# A nanobody against a DUF1801 protein

A phenylalanine sits on one helix of our target, with a glutamate one turn before it and a loop bearing a leucine and another glutamate nearby. That is the site we are looking at, on a DUF1801 domain-containing protein from Croceimicrobium. Our binder is a 124-residue nanobody. Every structure here is computed, and every verdict on binding rests on a predicted score for the interface, with nothing measured.

The target sequence: MNPVENFILKHKGAQQELLAFLHDHLKRAGLKPKIAYGIPMYYGKKWICYLKPNKDQSLDLSFTRANQFEDPTGLLEARGRRQISSIVLRDLETIPLEAIDQILDAALALDAKS

The starting nanobody: QVQLVESGGSLVQPGGSLRLSCAASGRTHLLLSMGWFRQAPGKEREFVAAIRIFRNSTNYADSAKGRFTLSRDNTKNTVYLQMNSLKPDDTAVYYCAARGPGSRRGLPENSNYWGQGTQVTVSS

In silico complex, binder last:
């Protein structure tokens, strides 16, 4: 059984739906998933992003080297962190998928230089 | 693009059963929901049932609850509407519908994709 899929099944409602969609979407982008520190992590050559469920039922999509690429959308928020920036997602109906793909492309371009 | 193809519509007697199917092809990995609407002559198109793919949950119109069951097969590209205890009021063209993600602004929309429809007639 895939550990990330088991993680997703432990969640409900909009949060489970976001986790399931983004897990599939990130895999289709070529990232390798695993559970680390209790949450889904996604790797290219290096650690690219992760999904963190929040207590208010939202979901963080976080990029681990956001200080090293330009965010073309302006949607990533550092929240006082030096390297990590996040976008908060609340439901799949309103997901800004085009913006997410632009950010992901920038992160993948950085990873390719590794 | 996504294409939706319905099948299974026919003439049935009141109290009878019928199973509709809808096969999706194309960029189906982006679909968030699939389901059914129907339109009787002279009436507005109305919601019947839909499944939220990444939540594995179904919603039914009040008129369908208890009589209709929506399911999705293991391939995740086909949905079925099992219709039991059919009544003349169920006579309509049944349309398969599917919805993808909202725009980059996240605006929800009506269903993005529609099939051609399949006729269900419930009559003696």
């Amino acid at each position: 059984m895939n550990p990330v899929e088991n993680f997703i099944l432990k969640h409900k409602g909009a949060q489970q739906e976001l986790l399931a969609f983004l897990h599939d979407h990130l895999k289709r982008a070529g990232l390798k998933p695993k559970i680390a520190y209790g949450i889904p992590m996604y790797y290219g050559k290096k650690w690219i992003c992760y999904l963190k469920p929040n207590k208010d039922q939202s979901l963080d999509l976080s990029f681990t080297r956001a200080n090293q690429f330009e965010d073309p959308t302006g949607l990533l928020e550092a929240r006082g962190r030096r390297q990590i920036s996040s976008i908060v997602l609340r439901d799949l109906e309103t997901i800004p998928l085009e913006a997410i793909d632009q950010i992901l492309d920038a992160a993948l371009a950085l990873d390719a230089k590794s | 693009q996504v294409q939706l193809v319905e099948s299974g519509g026919s003439l049935v007697q009141p109290g009878g059963s019928l199973r509709l199917s809808c096969a999706a092809s194309g960029r189906t990995h982006l679909l968030l929901s699939m389901g059914w609407f129907r339109q009787a002559p002279g009436k507005e198109r109305e919601f019947v049932a839909a499944i939220r793919i990444f939540r594995n949950s179904t919603n039914y119109a009040d008129s369908a609850k208890g009589r209709f069951t929506l399911s999705r097969d293991n391939t995740k590209n086909t949905v079925y509407l099992q219709m039991n205890s059919l009544k003349p009021d169920d006579t309509a063209v049944y349309y398969c519908a599917a919805r993808g993600p909202g725009s980059r602004r996240g605006l929800p929309e009506n269903s993005n994709y529609w099939g051609q429809g399949t006729q269900v007639t419930v009559s003696s």

Numbering runs sequentially along each chain, with no antibody scheme. At the outset, the binder's CDR1 meets the target's F21, R28 and L92. CDR2 lies along the helix and reaches both glutamates, E17 and E93, while CDR3 touches E93 and L97.

Each design modifies the best one so far, which we call the baseline, and is compared with it. Every change is in the binder.

## F54→W

We begin in CDR2, where F54 rests against the target's E17, A20, F21 and L92. We make it tryptophan.

The design is superior by the score and becomes the baseline. W54 keeps all four neighbours and adds D24, so the larger ring probably helps by covering more of the helix.

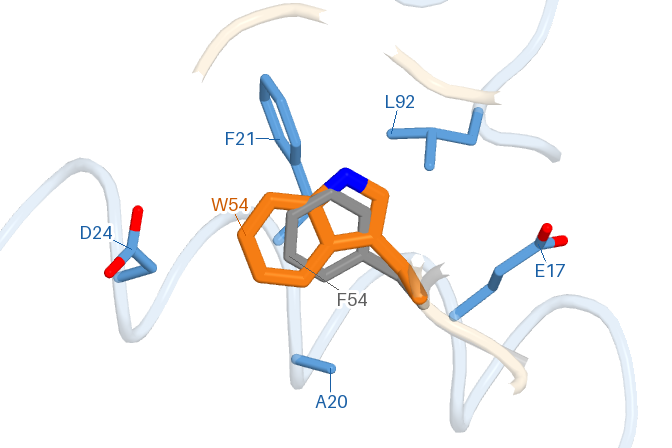
F54→W beside E17, A20, F21, D24 and L92, with the old side chain gray, the new one orange and the target's residues blue. Dashes in these pictures mark polar contacts in a single prediction; the text goes by what most predictions agree on, which may be fewer bonds.

## R99→Y

Over in CDR3, R99 forms a salt bridge with the target's E93. It becomes tyrosine.

This is a far poorer predicted binder, and the model cannot place it reliably. Losing the charge may matter, as may fitting a rigid ring where a flexible chain was.

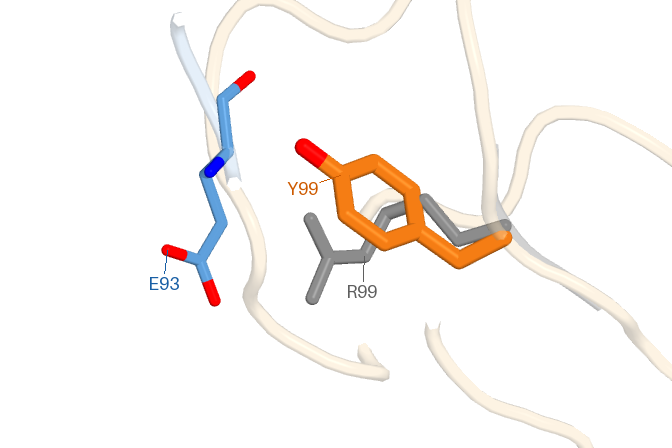
R99→Y near the target's E93, with the variant laid onto the earlier pose.

## R55→K

R55, in CDR2, lies against the target's G13 and E17, hydrogen-bonding to the backbone of the first and forming a salt bridge with the second. We substitute lysine.

By the score, the result is greatly inferior, again without a trustworthy pose. Lysine keeps the charge, so charge alone is evidently not enough here.

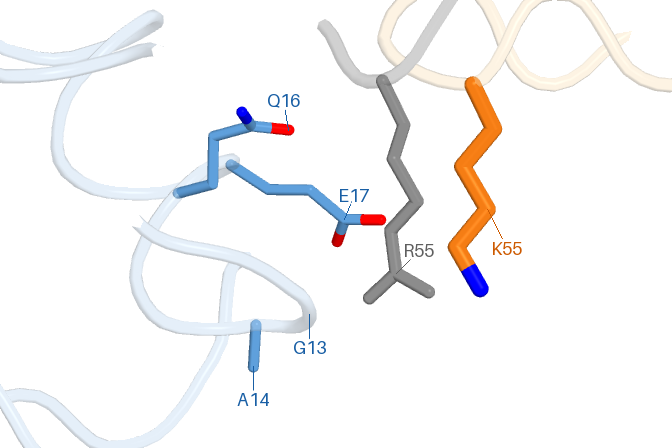
R55→K with the target's G13, A14, Q16 and E17.

## R99→K

Now the same substitution goes to R99, the partner of the target's E93.

We get a better predicted binder, and K99 joins the baseline. The salt bridge persists, so the contacts don't explain the gain. Notice that one conservative change has opposite effects at two positions.

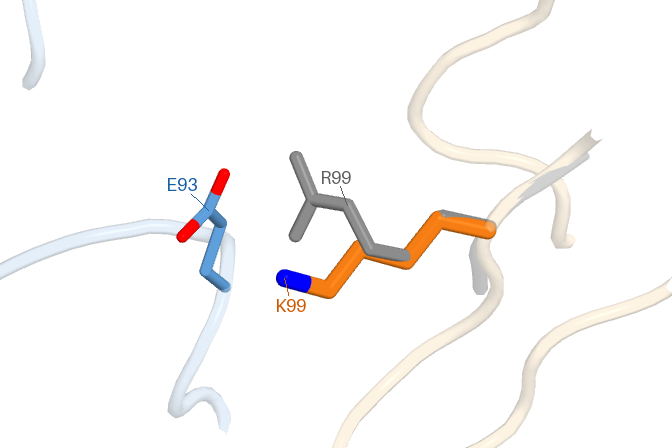
R99→K beside the target's E93.

## R52→Q and P101→V

Here are two changes together. R52 in CDR2 has a salt bridge to the target's E17, and P101 in CDR3 leans on L97.

The score is about level, and the baseline stands. Q52 only grazes E17, while V101 moves onto F21 and L92. The binder's L30 takes over F21 from L32, which gains E93, and G102 makes a backbone hydrogen bond with L92. A loss and a gain may be cancelling, but we can't separate them.

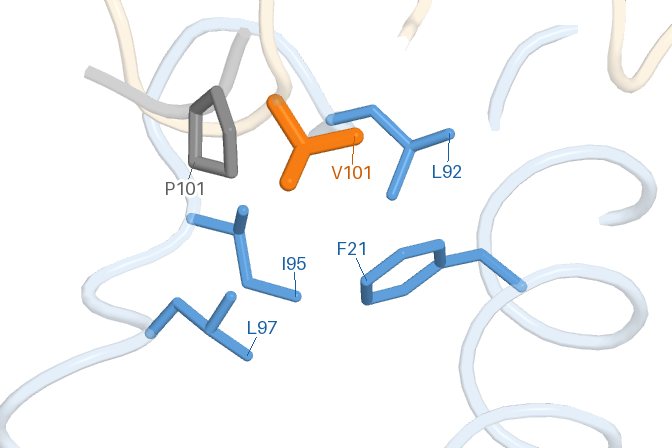
P101→V among the target's F21, L92, I95 and L97.

## R55→S

Back to R55, which touches the target's G13 and forms a salt bridge with E17. This time it becomes serine.

The design comes out superior by the score, so we carry S55 forward. Its hydroxyl hydrogen-bonds to E17, and the binder's R52 now nestles against that glutamate too. Perhaps a short side chain leaves R52 room that arginine and lysine do not. K99's bridge to E93 disappears, so that bridge looks dispensable.

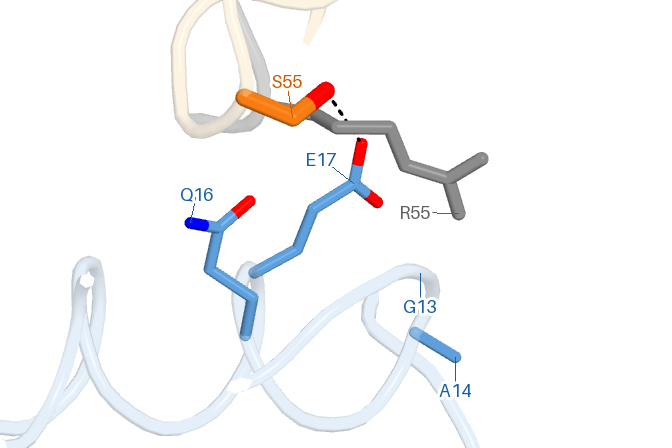
R55→S with the target's G13, A14, Q16 and E17.

## L30→P and G102→T

L30 in CDR1 brushes the target's F21, H25 and L97, while G102 in CDR3 has no steady partner. They become proline and threonine.

The pair makes a poorer predicted binder, and we drop it. T102 hydrogen-bonds to the backbone of E93, and the binder's H29 gains F21 and D24. But L32 loses F21, and P101 loses L97. The new bonds may not repay that lost nonpolar contact, though we can't say which change is responsible.

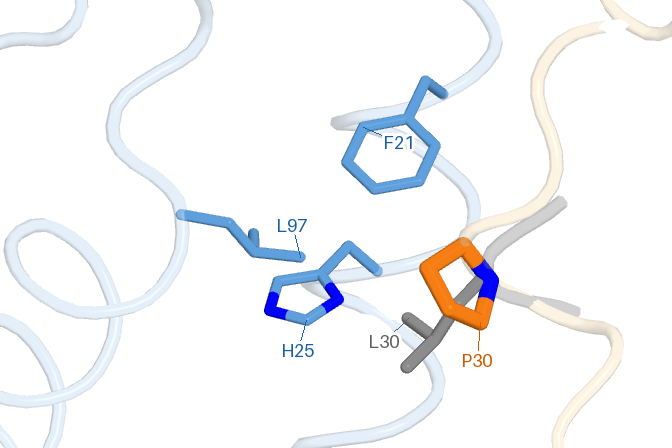
L30→P near the target's F21, H25 and L97.

## R52→Y

At this point R52 lies against the target's E17 and forms salt bridges with both E17 and E93. We put in tyrosine.

Predicted binding is much poorer. Y52 scarcely reaches E17, and both bridges are gone. Since glutamine was tolerated in a paired change, the ring's bulk may matter as well as the missing charge.

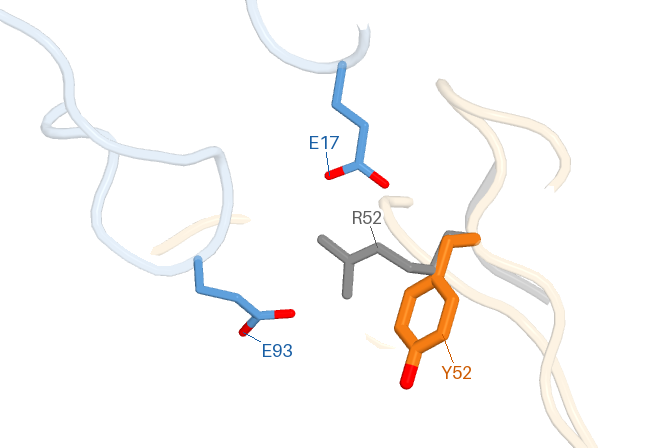
R52→Y with the target's E17 and E93.

## H29→A and S55→R

H29, in CDR1, touches the target's R28, and S55 hydrogen-bonds to E17. We trim the first to alanine and return the second to arginine.

This design is inferior by the score, and by a wide margin. A29 still meets R28. R55 regains G13 and its salt bridge, but R52 loses its snug fit against E17. That agrees with our earlier comparison at 55, although alanine may add to the cost.

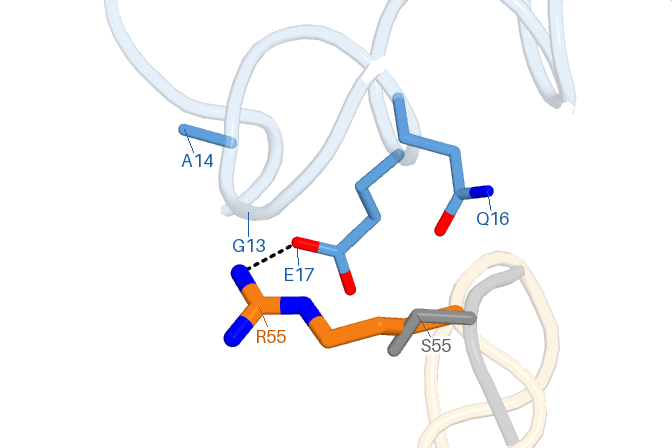
S55→R with the target's G13, A14, Q16 and E17.

## H29→Y

Next we change H29 alone, putting tyrosine in place of the ring that touches the target's R28.

The score hardly moves, and we keep histidine. Y29 makes the same contact, which suggests that either ring will serve.

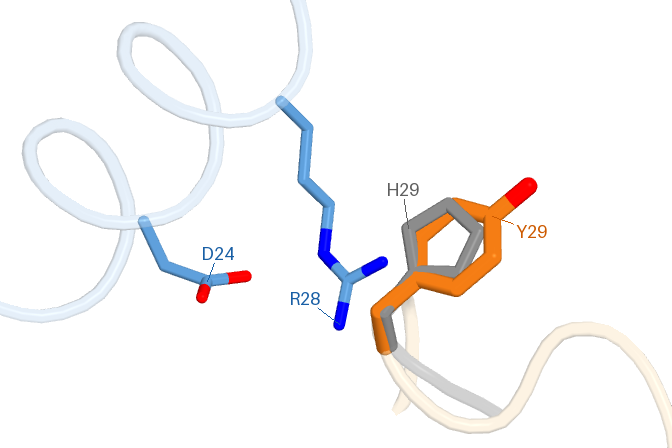
H29→Y near the target's D24 and R28.

## W54→Y

W54 covers the target's E17, A20, F21, D24 and L92. What happens with tyrosine?

We get a far poorer predicted binder, so tryptophan stays. Y54 no longer reaches D24, and R52 sits less closely against E17. In these surroundings, the smaller ring seems to leave the interface looser.

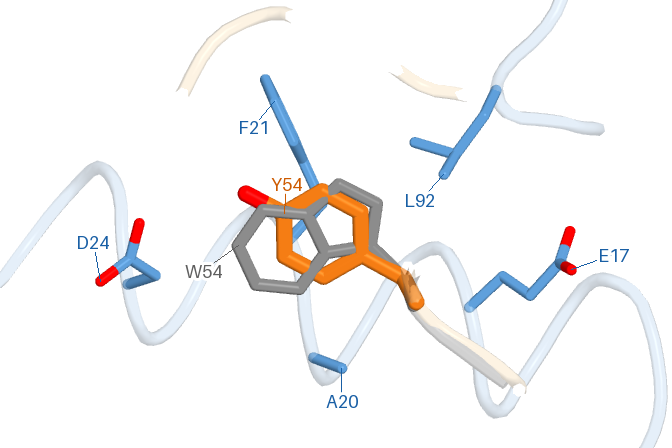
W54→Y with the target's E17, A20, F21, D24 and L92.

## S103→R

S103, in CDR3, has no lasting contact with the target. It becomes arginine.

As a predicted binder, this is about equal to the baseline, which stays. R103 only skims the target's E98, probably too lightly for the opposite charges to count.

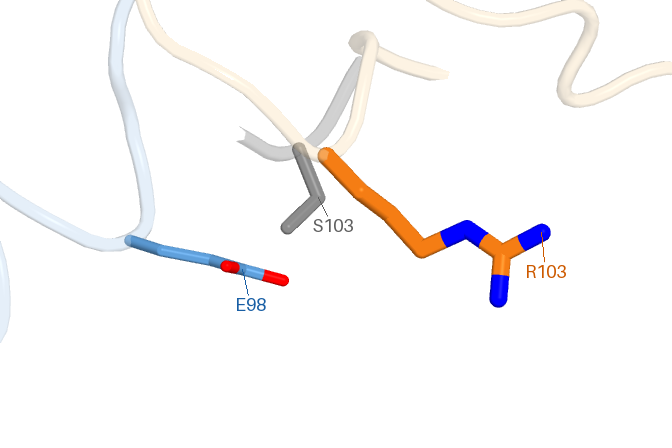
S103→R near the target's E98.

## W54→Y and P101→V

Now we combine two changes we have met. W54 spans the target's helix from E17 to D24 and touches L92, while P101 rests on L97.

Together they are superior by the score, and both enter the baseline. Y54 still misses D24, but V101 settles among F21, L92 and I95. Once more L30 gains F21, L32 trades F21 for E93, and G102 bonds to the backbone of L92.

Tyrosine alone did badly on this same baseline, so adding valine makes the difference. Its branched side chain probably suits that nonpolar cluster, and removing proline may let the loop shift. We haven't seen valine alone, so we don't know whether tyrosine contributes to the gain.

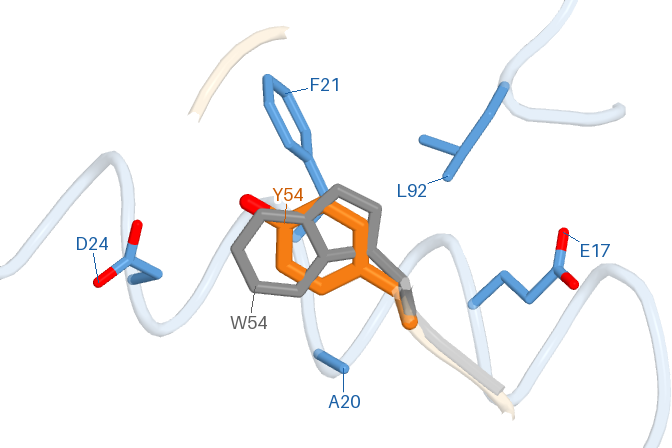
W54→Y with the target's E17, A20, F21, D24 and L92.

## S33→A and S103→R

S33 in CDR1 makes no steady contact, and S103 now brushes the target's E93 and I95. They become alanine and arginine.

The score calls it roughly a tie, and neither is kept. A33 finds no partner, R103 stays marginal, and V101 loses I95 at no evident cost.

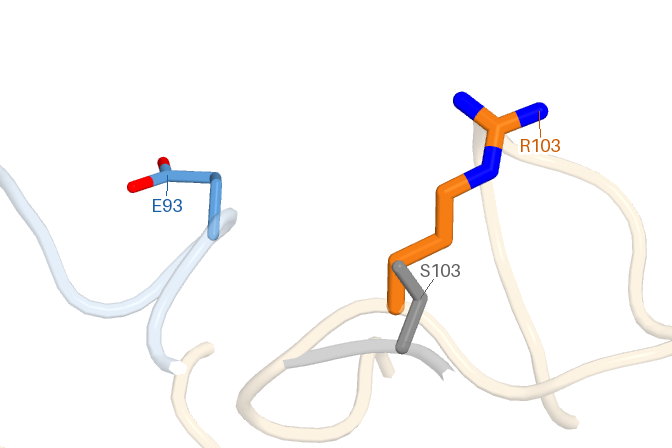
S103→R near the target's E93.

## H29→F and S55→R

We replace H29, against the target's R28, with phenylalanine, and S55, hydrogen-bonded to E17, with arginine.

The outcome is a much poorer predicted binder. F29 keeps R28 and R55 makes its salt bridge, but L30 loses F21 and R52 again loosens against E17. The recurring pattern points toward R55, without clearing F29.

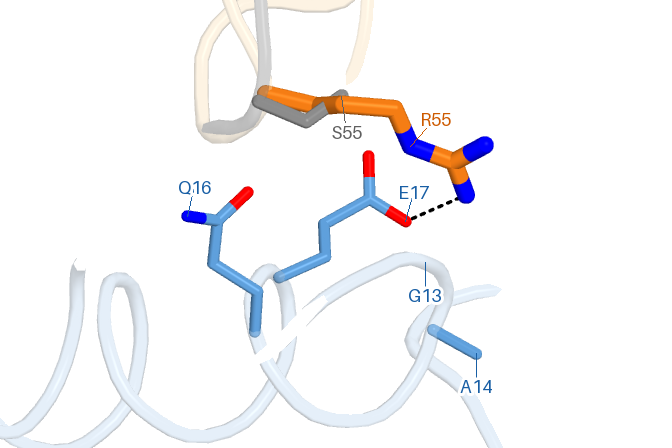
S55→R with the target's G13, A14, Q16 and E17.

## N110→E

Further along CDR3, N110 has only a glancing contact with the target's E93. It becomes glutamate.

Predicted binding is essentially unchanged, so asparagine stays. E110 has no steady contact and is presumably too far out for the like charges to matter.

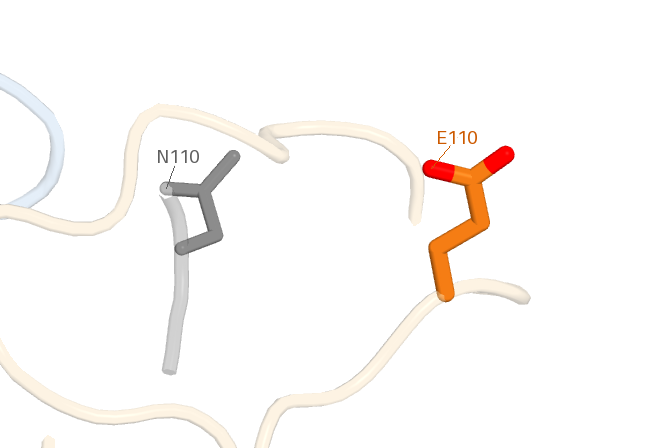
N110→E, with the old binder laid onto the new pose and no target residue close enough to draw.

## G102→F

G102 in CDR3 shares a backbone hydrogen bond with the target's L92. We give it a phenylalanine side chain.

By the score, this design is far inferior. F102 finds no partner, the hydrogen bond goes, and V101 loses L92. Glycine's small size or backbone freedom probably lets the two loops approach.

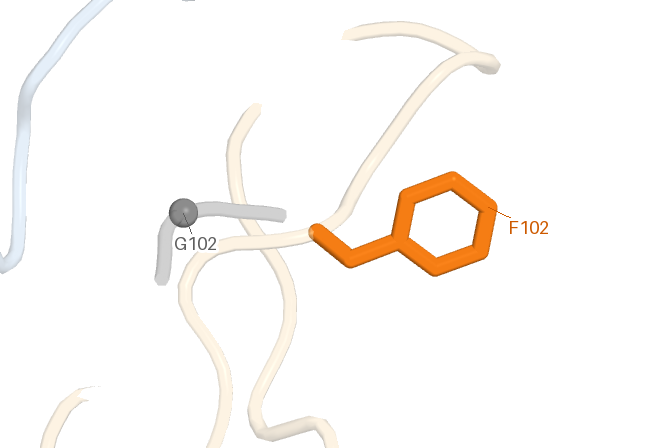
G102→F, with the old binder laid onto the new pose and no target residue close enough to draw.

## Y54→V

Y54 lies across the target's E17, A20, F21 and L92. We exchange its ring for valine.

That gives a far poorer predicted binder. V54 touches only E17, apparently too short to reach the nonpolar patch that all three aromatic residues cover.

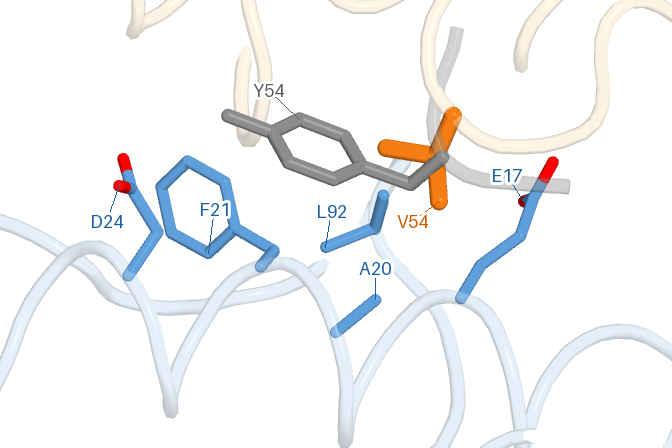
Y54→V with the target's E17, A20, F21, D24 and L92.

## N112→S

N112, in CDR3, has no stable contact with the target. It becomes serine.

The score stays about where it was, and so does the baseline. S112 has no partner either. The binder's R104 gains contact and a backbone hydrogen bond with the target's E93, and R105 meets P96, yet these bring no clear predicted benefit.

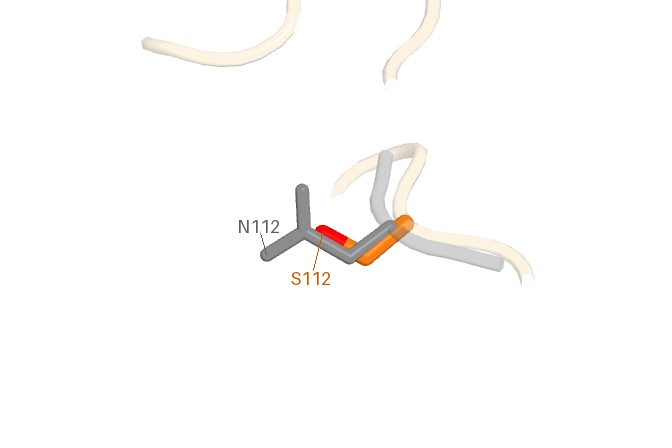
N112→S, with no target residue close enough to draw.

## What the target wants

The best design carries F54→Y, R55→S, R99→K and P101→V. It is far superior to the start by the score, and its interface is predicted with confidence.

Its sequence: QVQLVESGGSLVQPGGSLRLSCAASGRTHLLLSMGWFRQAPGKEREFVAAIRIYSNSTNYADSAKGRFTLSRDNTKNTVYLQMNSLKPDDTAVYYCAAKGVGSRRGLPENSNYWGQGTQVTVSS

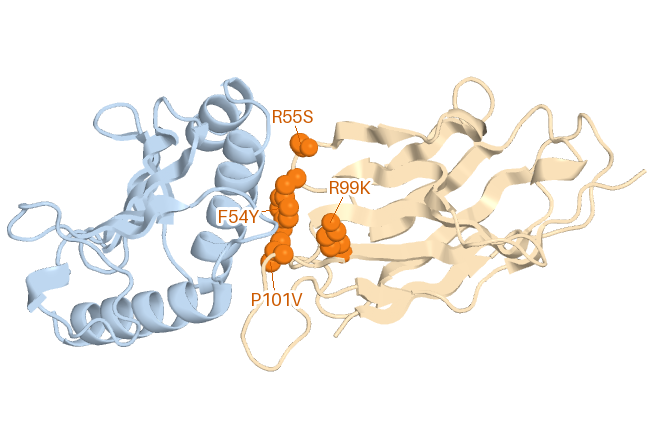
The whole final complex, with the target pale blue, the binder pale orange and the side chains that differ from the start as orange spheres.

The predictions favor nonpolar cover for the target's F21 and L92. That means an aromatic ring at binder position 54, with the leucines at 30 and 32 nearby. Tryptophan does best at 54 when 101 is proline, while tyrosine works alongside V101, so judge those positions together. Glycine at 102 supplies the backbone bond to L92.

For the target's glutamates, the predictions favor R52 bridging E17 and E93, with a small, polar S55 bonding to E17. Lysine is preferred at 99, although its salt bridge does not last. Position 29 accepts histidine or tyrosine against R28, and the changes tried at 33, 103, 110 and 112 make little difference.

They argue against tyrosine at 52 or 99, long basic side chains at 55, valine at 54 and bulk at 102. And an extra salt bridge or hydrogen bond does not guarantee a better predicted binder, so always check what the neighbouring residues give up.